The target is N-(5'-phosphoribosyl)anthranilate isomerase from Acinetobacter.

Target sequence: MSQSNQKRTRAKICGITRKQDVQAVVVAGADAIGFVFFPPSPRNVTVEQAEELAKLVPPYVQMVGLFVNASVTEIQDILDCVPLDVLQLHGDETPEQCQEIARHCKRRWYKAIQVKPDLDVIAEIQKYQAAGASAVLLDAWHPELKGGTGHQFDWSKFPKLDIPLILAGGLTPDNVIDAIHTTGAFAVDVSGGVESAKGIKDQQLIERFMQGVQRGSAK

Starting minibinder, 67 residues: MKFTNYDFYYEILYDLAEDLNLSEEELEELVKEFEKALEEANKEAKSSKEFAQMIKEFMEEWVERKK

The predicted pose of the binder on its target:
Amino acid sequence: MSQSNQKRTRAKICGITRKQDVQAVVVAGADAIGFVFFPPSPRNVTVEQAEELAKLVPPYVQMVGLFVNASVTEIQDILDCVPLDVLQLHGDETPEQCQEIARHCKRRWYKAIQVKPDLDVIAEIQKYQAAGASAVLLDAWHPELKGGTGHQFDWSKFPKLDIPLILAGGLTPDNVIDAIHTTGAFAVDVSGGVESAKGIKDQQLIERFMQGVQRGSAK
Amino acid sequence: MKFTNYDFYYEILYDLAEDLNLSEEELEELVKEFEKALEEANKEAKSSKEFAQMIKEFMEEWVERKK
């Protein structure tokens, strides 16, 4: 029997910047909320903003912090104010750097890997698995030099491994059922696909996305 | 400099381009200037934080010039 037919797929809504969006995500039944600590991102939050948003997040909803090449000190300073449960390491952190962060900050972490045509994805996943990652996020959305829309990688090539894999990149309420059925991912992660503007979530899109996750999980 | 993984920076750049509804020609201009900004930041930045700040400033200045 296929594992994908019996597993509930988890859902993370990333890039939360407003109190009403926290509330919408929690009411819709998301398993996790993501805060972005990366100033170039339109979804970036300050420590002060994230601290206020975190007050609205009830137990059993995970708070994930997204970092890009941040130092142990930078991460720890945020952790002193914001009760993040999990660290999403989204830069070019080496396995050794990830281990250093984990040792000092004492948080579970997972590595984001952007899927590219020439990347040996399985080898990359195994590298971070050996370093103690709790999961790996595969970002399936690629920028394109022309057209500006990027490409989703072929979901039928989503690897089958014994570490939890999170599918991200290009997910929407309209495609998430197919994404779950095709990949069997442990979790899906959406940001722009449920927004009305960059960093501003749309309540109805969140609701439709979560309904899609529930339907995709039922099969 | 050792800031070699630009993938997430490109993702953010394409977010910006989408918000601005750029033509293909405008997108090519943005990408070309962005790649120059990456080269400059890689030479000048002394930390990942400084690198990120320099790219943030590039994006803000580019948008301002287009007004």

All structures here are computational predictions, and every effect is calculated from the modelled interface rather than measured.

F8L+E18W makes predicted binding much weaker than that of the starting design. In the binder's first helix, F8 lies against target F38, L66, V68 and H90, and the smaller leucine no longer reaches L66. W18 gives up the glutamate's salt bridge to target K198 without finding a steady partner, and the bridge from binder D15 to target R43 also disappears. Lost packing and lost charge pairing may both contribute. The starting design remains the baseline.

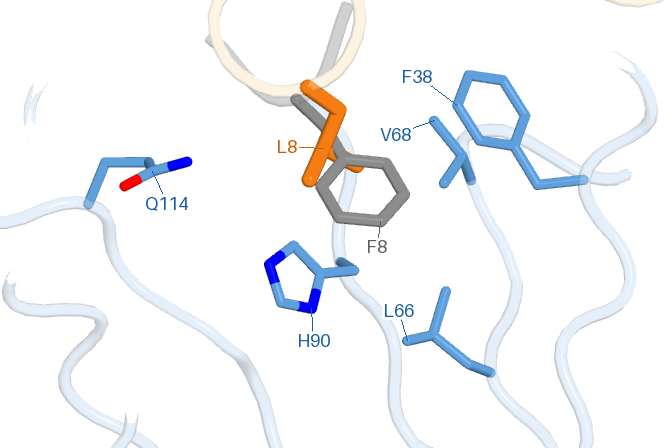
F8L beside target F38, L66, V68 and H90, with the old side chain in gray, the new one in orange and target residues in blue. Each close-up shows one of several predicted models, with close polar atoms joined by dashes; a bond that most other predictions lack is treated as absent in the text.

With K49L+F51M, in the binder's third helix, predicted binding is stronger. L49 keeps the lysine's contact with target E74 and adds target P39, whose nonpolar ring suits a leucine. Position 51 has no lasting target contact before or after. Hydrogen bonds also appear from the binder's T4 backbone to target D92 and from binder S48 to the target's V68 backbone. The contributions of the substitutions cannot be separated, and both enter the baseline.

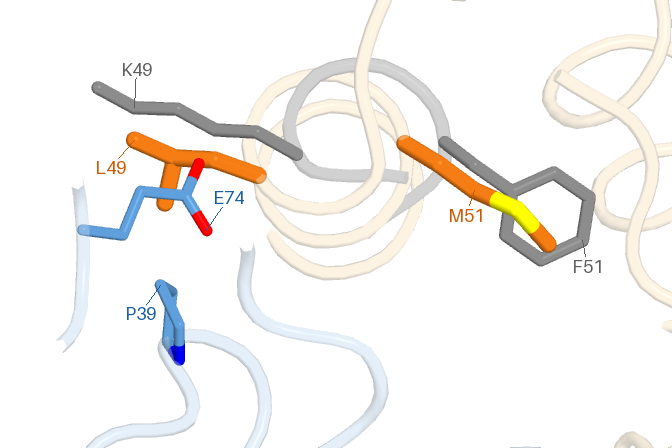
K49L+F51M with target P39 and E74.

E35W+K56W leaves predicted binding far weaker. In the baseline, binder E35 in the second helix only grazes target L145, while binder K56 in the third rests against target P39 and P40. The variant cannot be placed reliably on the target, so its contacts are unknown and crowding by either tryptophan is only a guess.

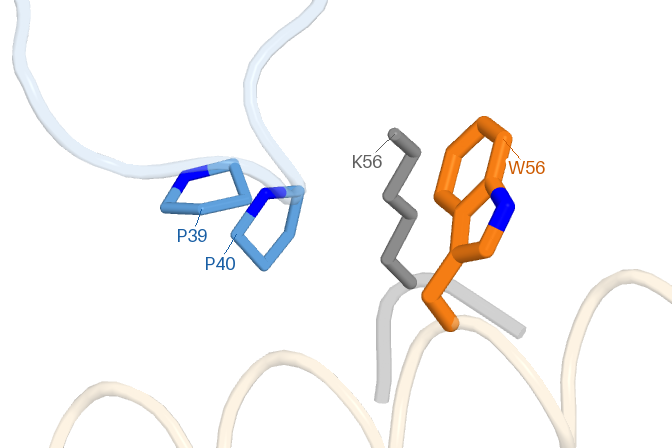
K56W with target P39 and P40.

Predicted binding is about the same with S48G, which is not kept. The serine, in the binder's third helix, hydrogen bonds to the backbone of target V68 and N69, whereas glycine only brushes them. A new hydrogen bond from binder S47 to target E74 may compensate, or the serine's bonds may be worth little.

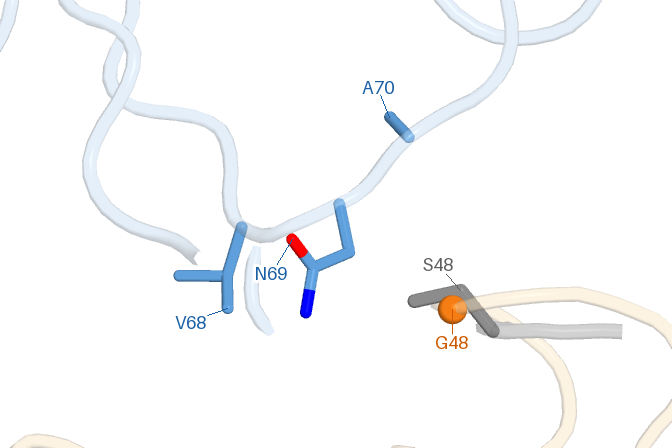
S48G with target V68, N69 and A70.

L27R+V31K weakens predicted binding. Both positions lie in the binder's second helix, with L27 just reaching target G147 and G148, and V31 just reaching target L145. Neither charged replacement holds a target contact, and binder Y14 loses target G148. The original nonpolar side chains may help support the binder surface facing this stretch of the target.

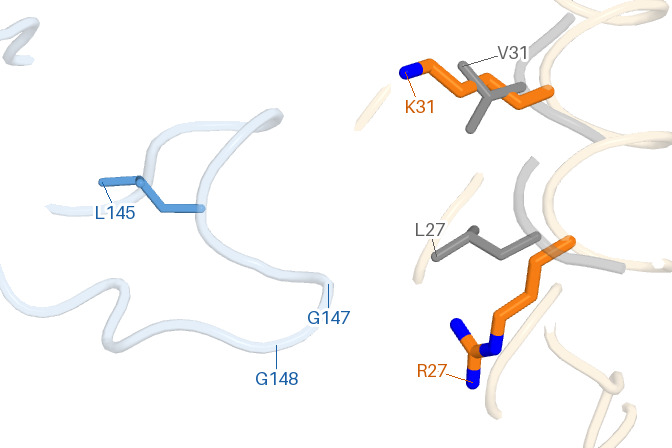
L27R+V31K with target L145, G147 and G148.

For F8L+Y14L, both in the first helix, predicted binding is much weaker. Binder L8 retains target V68 and H90 but loses F38 and L66. Binder Y14 lies against target P143, E144 and G148 and hydrogen bonds to the backbone of E144 and L145. Its replacement touches target P143, L145 and G148 but has no hydroxyl to make those bonds. Losing either aromatic side chain could account for the drop.

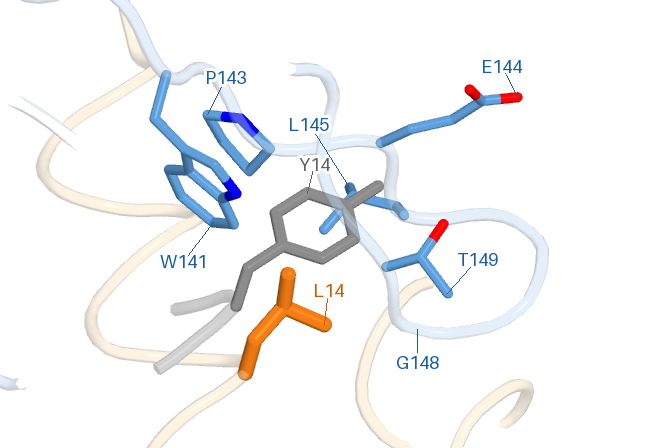
Y14L with target P143, E144, L145 and G148.

F8I+E11H gives weaker predicted binding. Isoleucine at binder position 8 keeps target F38 and V68 but lets go of L66 and H90. One helical turn along, H11 preserves the contact with target W141 and removes a negative charge close to target D139. Any relief from that repulsion seems to be outweighed, possibly by the poorer fit at position 8.

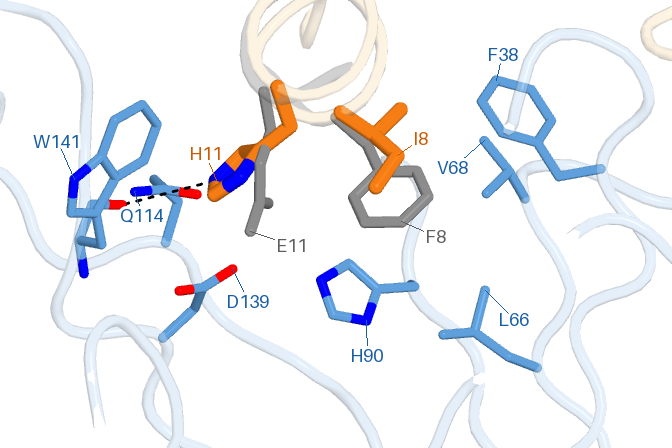
F8I+E11H with target F38, L66, V68, H90, D139 and W141.

On its own, F8M makes predicted binding weaker. Methionine still meets target F38, V68 and H90 but misses L66, and binder Y14 slips away from target G148. Hydrophobic character alone appears insufficient here, perhaps because a flexible chain fills the site less well than a flat ring.

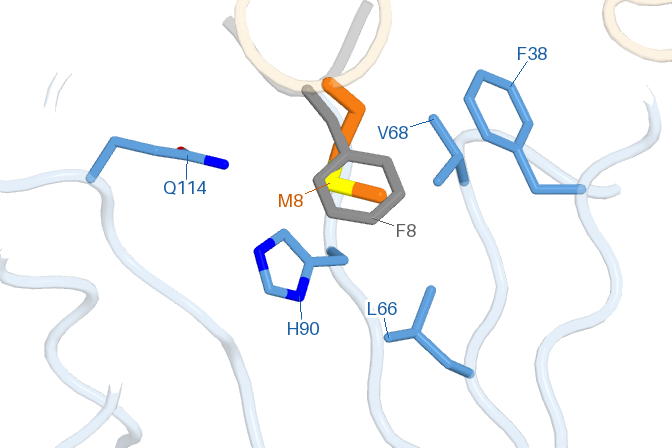
F8M with target F38, L66, V68 and H90.

Predicted binding becomes far weaker with F8W. Tryptophan touches target F38, L66, V68 and H90 just as phenylalanine does. Elsewhere, the binder's T4 backbone loses its hydrogen bond to target D92, and binder M59 gains contact with target P40. These changes do not explain so large a drop, though the bigger ring may fit awkwardly.

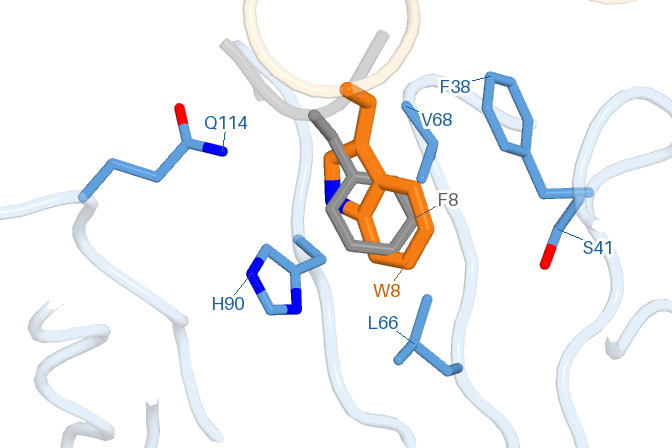
F8W with target F38, S41, L66, V68 and H90.

T4F leaves predicted binding essentially unchanged and is not carried forward. In the binder's N-terminal loop, the backbone hydrogen bond from position 4 to target D92 gives way to a glancing contact, while binder M59 settles against target P40. That bond appears dispensable, making its loss an unlikely explanation for the F8W result.

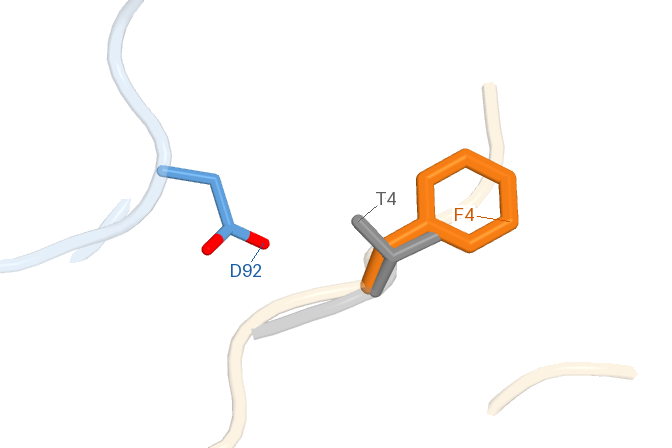
T4F with target D92.

With M59R, in the third helix, predicted binding is much weaker. Methionine and arginine both merely skim target P40, so the direct contact explains little. Binder L49 loses target P39, however, and binder Y14 loses target G148. A charge here may disturb how the binder's helices sit together.

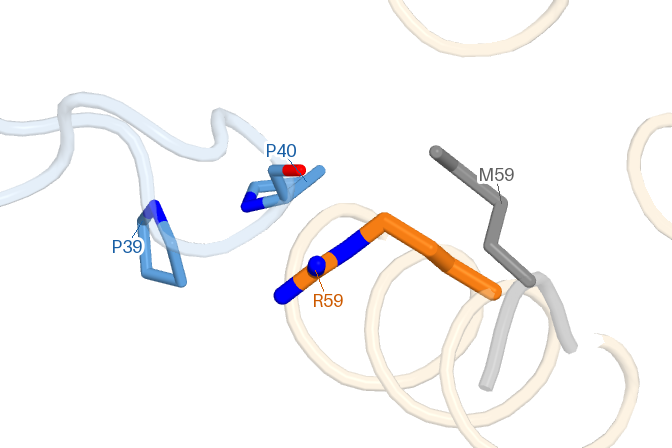
M59R with target P39 and P40.

F8S+Y10W greatly weakens predicted binding. Serine removes the ring that sits among target F38, L66, V68 and H90, and tryptophan enlarges a first-helix side chain that rests on target P143. The prediction yields no dependable arrangement of the complex, so there are no new contacts to interpret and neither substitution can be singled out.

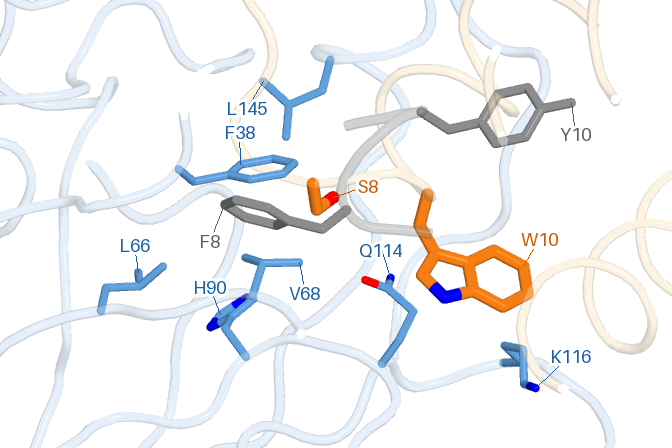
F8S+Y10W with target F38, L66, V68, H90, K116 and L145.

For F3A+F8D, predicted binding is about level with the baseline, which stays as it is. In the binder's N-terminal loop, alanine only brushes target N69, where F3 made fuller contact. Binder D8 loses target L66 but stays against F38, V68 and H90 and adds a hydrogen bond to H90. Binder T4 also gains a hydrogen bond to target D92. These polar contacts may offset the lost packing, although the aspartate's own effect is not isolated.

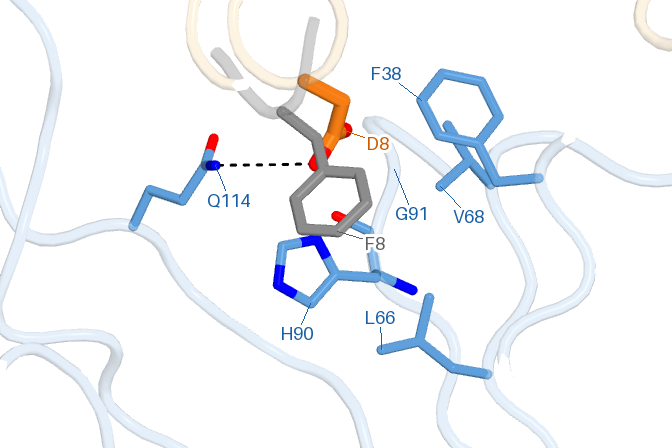
F8D with target F38, L66, V68 and H90.

Y9F+E35L makes no appreciable difference to predicted binding and is not kept. Without its hydroxyl, binder residue 9 in the first helix holds target F38 but loses P40, while binder L35 finds a nonpolar partner in target L145. The binder's N-terminus gains contacts with target V68, N69 and Q97, and binder S48 loses its bond to the V68 backbone. Gains and losses may cancel.

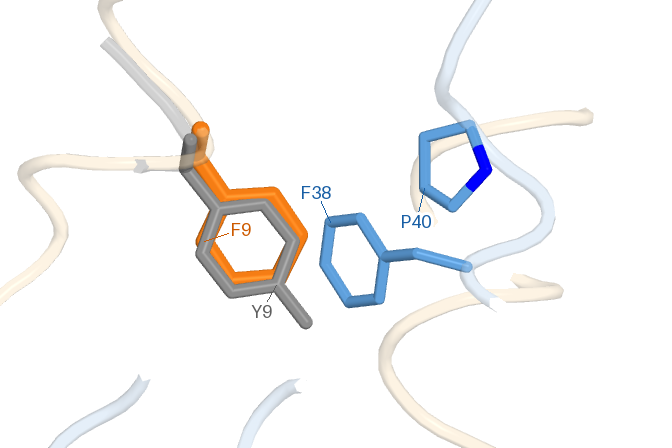
Y9F with target F38 and P40.

Predicted binding is weaker with Y9G. The tyrosine lies across target F38 and P40, whereas glycine hardly reaches F38. New contacts from binder L49 to target E74 and from binder I55 to target P40 do not make up the difference. Read alongside the previous variant, this suggests that the ring matters more than the hydroxyl, though glycine may also loosen the helix.

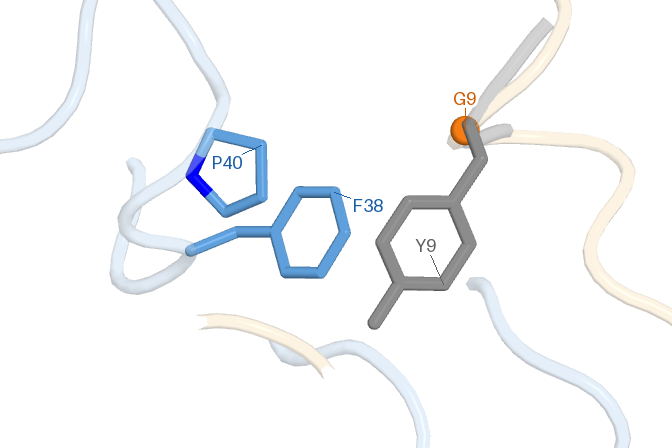
Y9G with target F38 and P40.

F8M+Y14K results in weaker predicted binding. Binder M8 again misses target L66. Binder K14 lies along target W141, P143 and L145 but lacks the tyrosine's hydrogen bonds to the target backbone, and binder Y10 loses target P143. Since F8M alone is already unfavorable, the cost of the lysine, if any, is unclear.

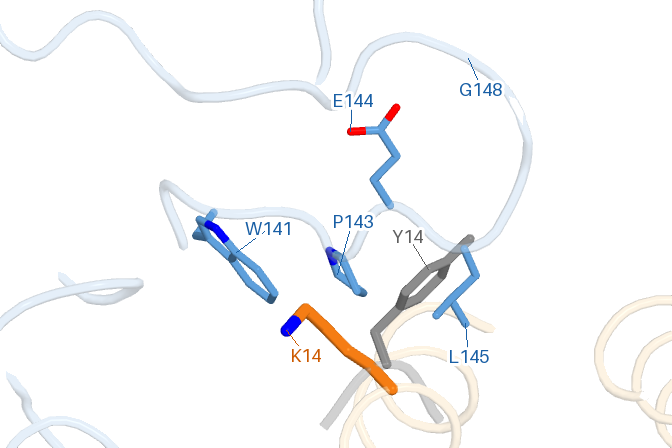
Y14K with target W141, P143, E144 and L145.

With N5R, in the N-terminal loop, predicted binding is stronger. Binder N5 sits against target D92 and bonds to it through the backbone. Arginine makes only light contact there, and the backbone of binder Y6 now bonds to D92 in place of residues 4 and 5. Binder F3 loses target N69, and binder S48 loses its bond to target V68. A positive charge near the acidic D92, or a better-seated loop, may explain the gain, but no salt bridge is seen. N5R joins the baseline.

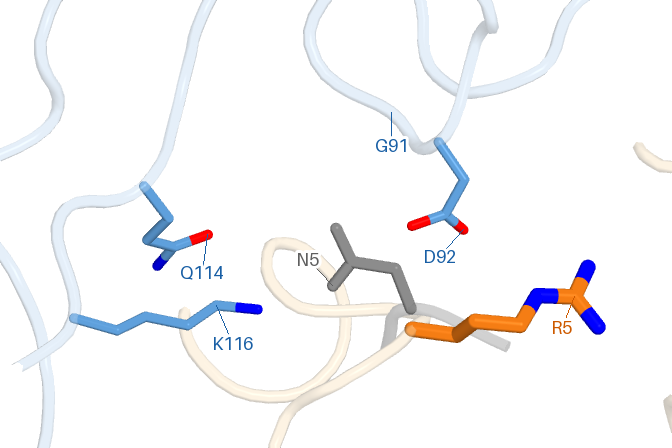
N5R with target G91, D92, Q114 and K116.

R5N+F8H makes predicted binding far weaker than this new baseline. The restored N5 hydrogen bonds to target D92, while binder Y6 loses its bond there. Binder H8 bonds to the backbone of target H90 but misses L66. The binder also shifts on the target, and its I12 comes away from target F38. The reversion probably accounts for some of the loss, and histidine may add to it despite its hydrogen bond.

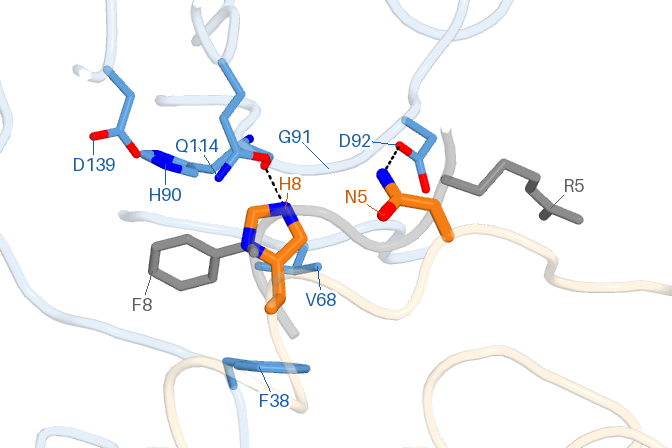
R5N+F8H with target F38, V68, H90 and D92.

The best design overall carries N5R+K49L+F51M. Its predicted binding is much stronger than that of the starting design, and its interface is modelled with confidence.

Final sequence: MKFTRYDFYYEILYDLAEDLNLSEEELEELVKEFEKALEEANKEAKSSLEMAQMIKEFMEEWVERKK

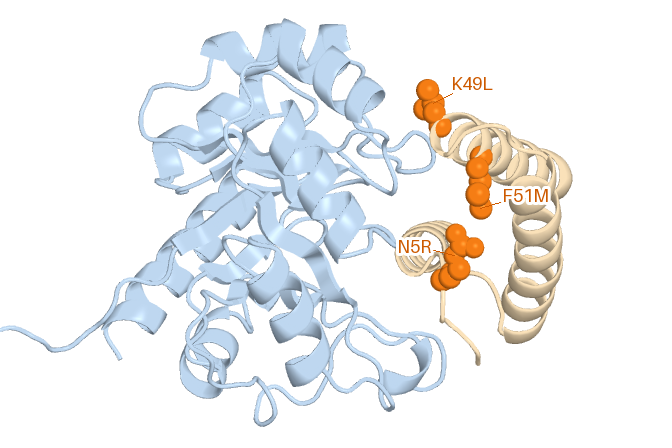
The whole final complex, with the target in pale blue, the binder in pale orange and the side chains of N5R+K49L+F51M as orange spheres.

The predictions favor a binder whose first helix presents F8 to target F38, L66, V68 and H90, with an aromatic ring at position 9 and I12 also covering target F38. No replacement for F8 improves on it. Methionine and tryptophan each weaken predicted binding alone, and only aspartate, bonded to target H90 and accompanied by F3A, holds level. Along the same helix, the best design keeps Y14 against target W141 and P143. Its acidic residues meet the target's basic ones: binder D7 with K116, binder D15 with R43 and K198, and binder E18 with K198. No variant isolates the worth of these pairs, or of I12 or Y14.

Around this helix, the predictions favor arginine at binder position 5, with the loop backbone bonded to target D92, and leucine at 49 against target P39, together with methionine at 51. Binder positions 4 and 48 tolerate the substitutions tried. The changes to avoid are glycine at 9, arginine at 59, positive charges together at 27 and 31, and tryptophans together at 35 and 56.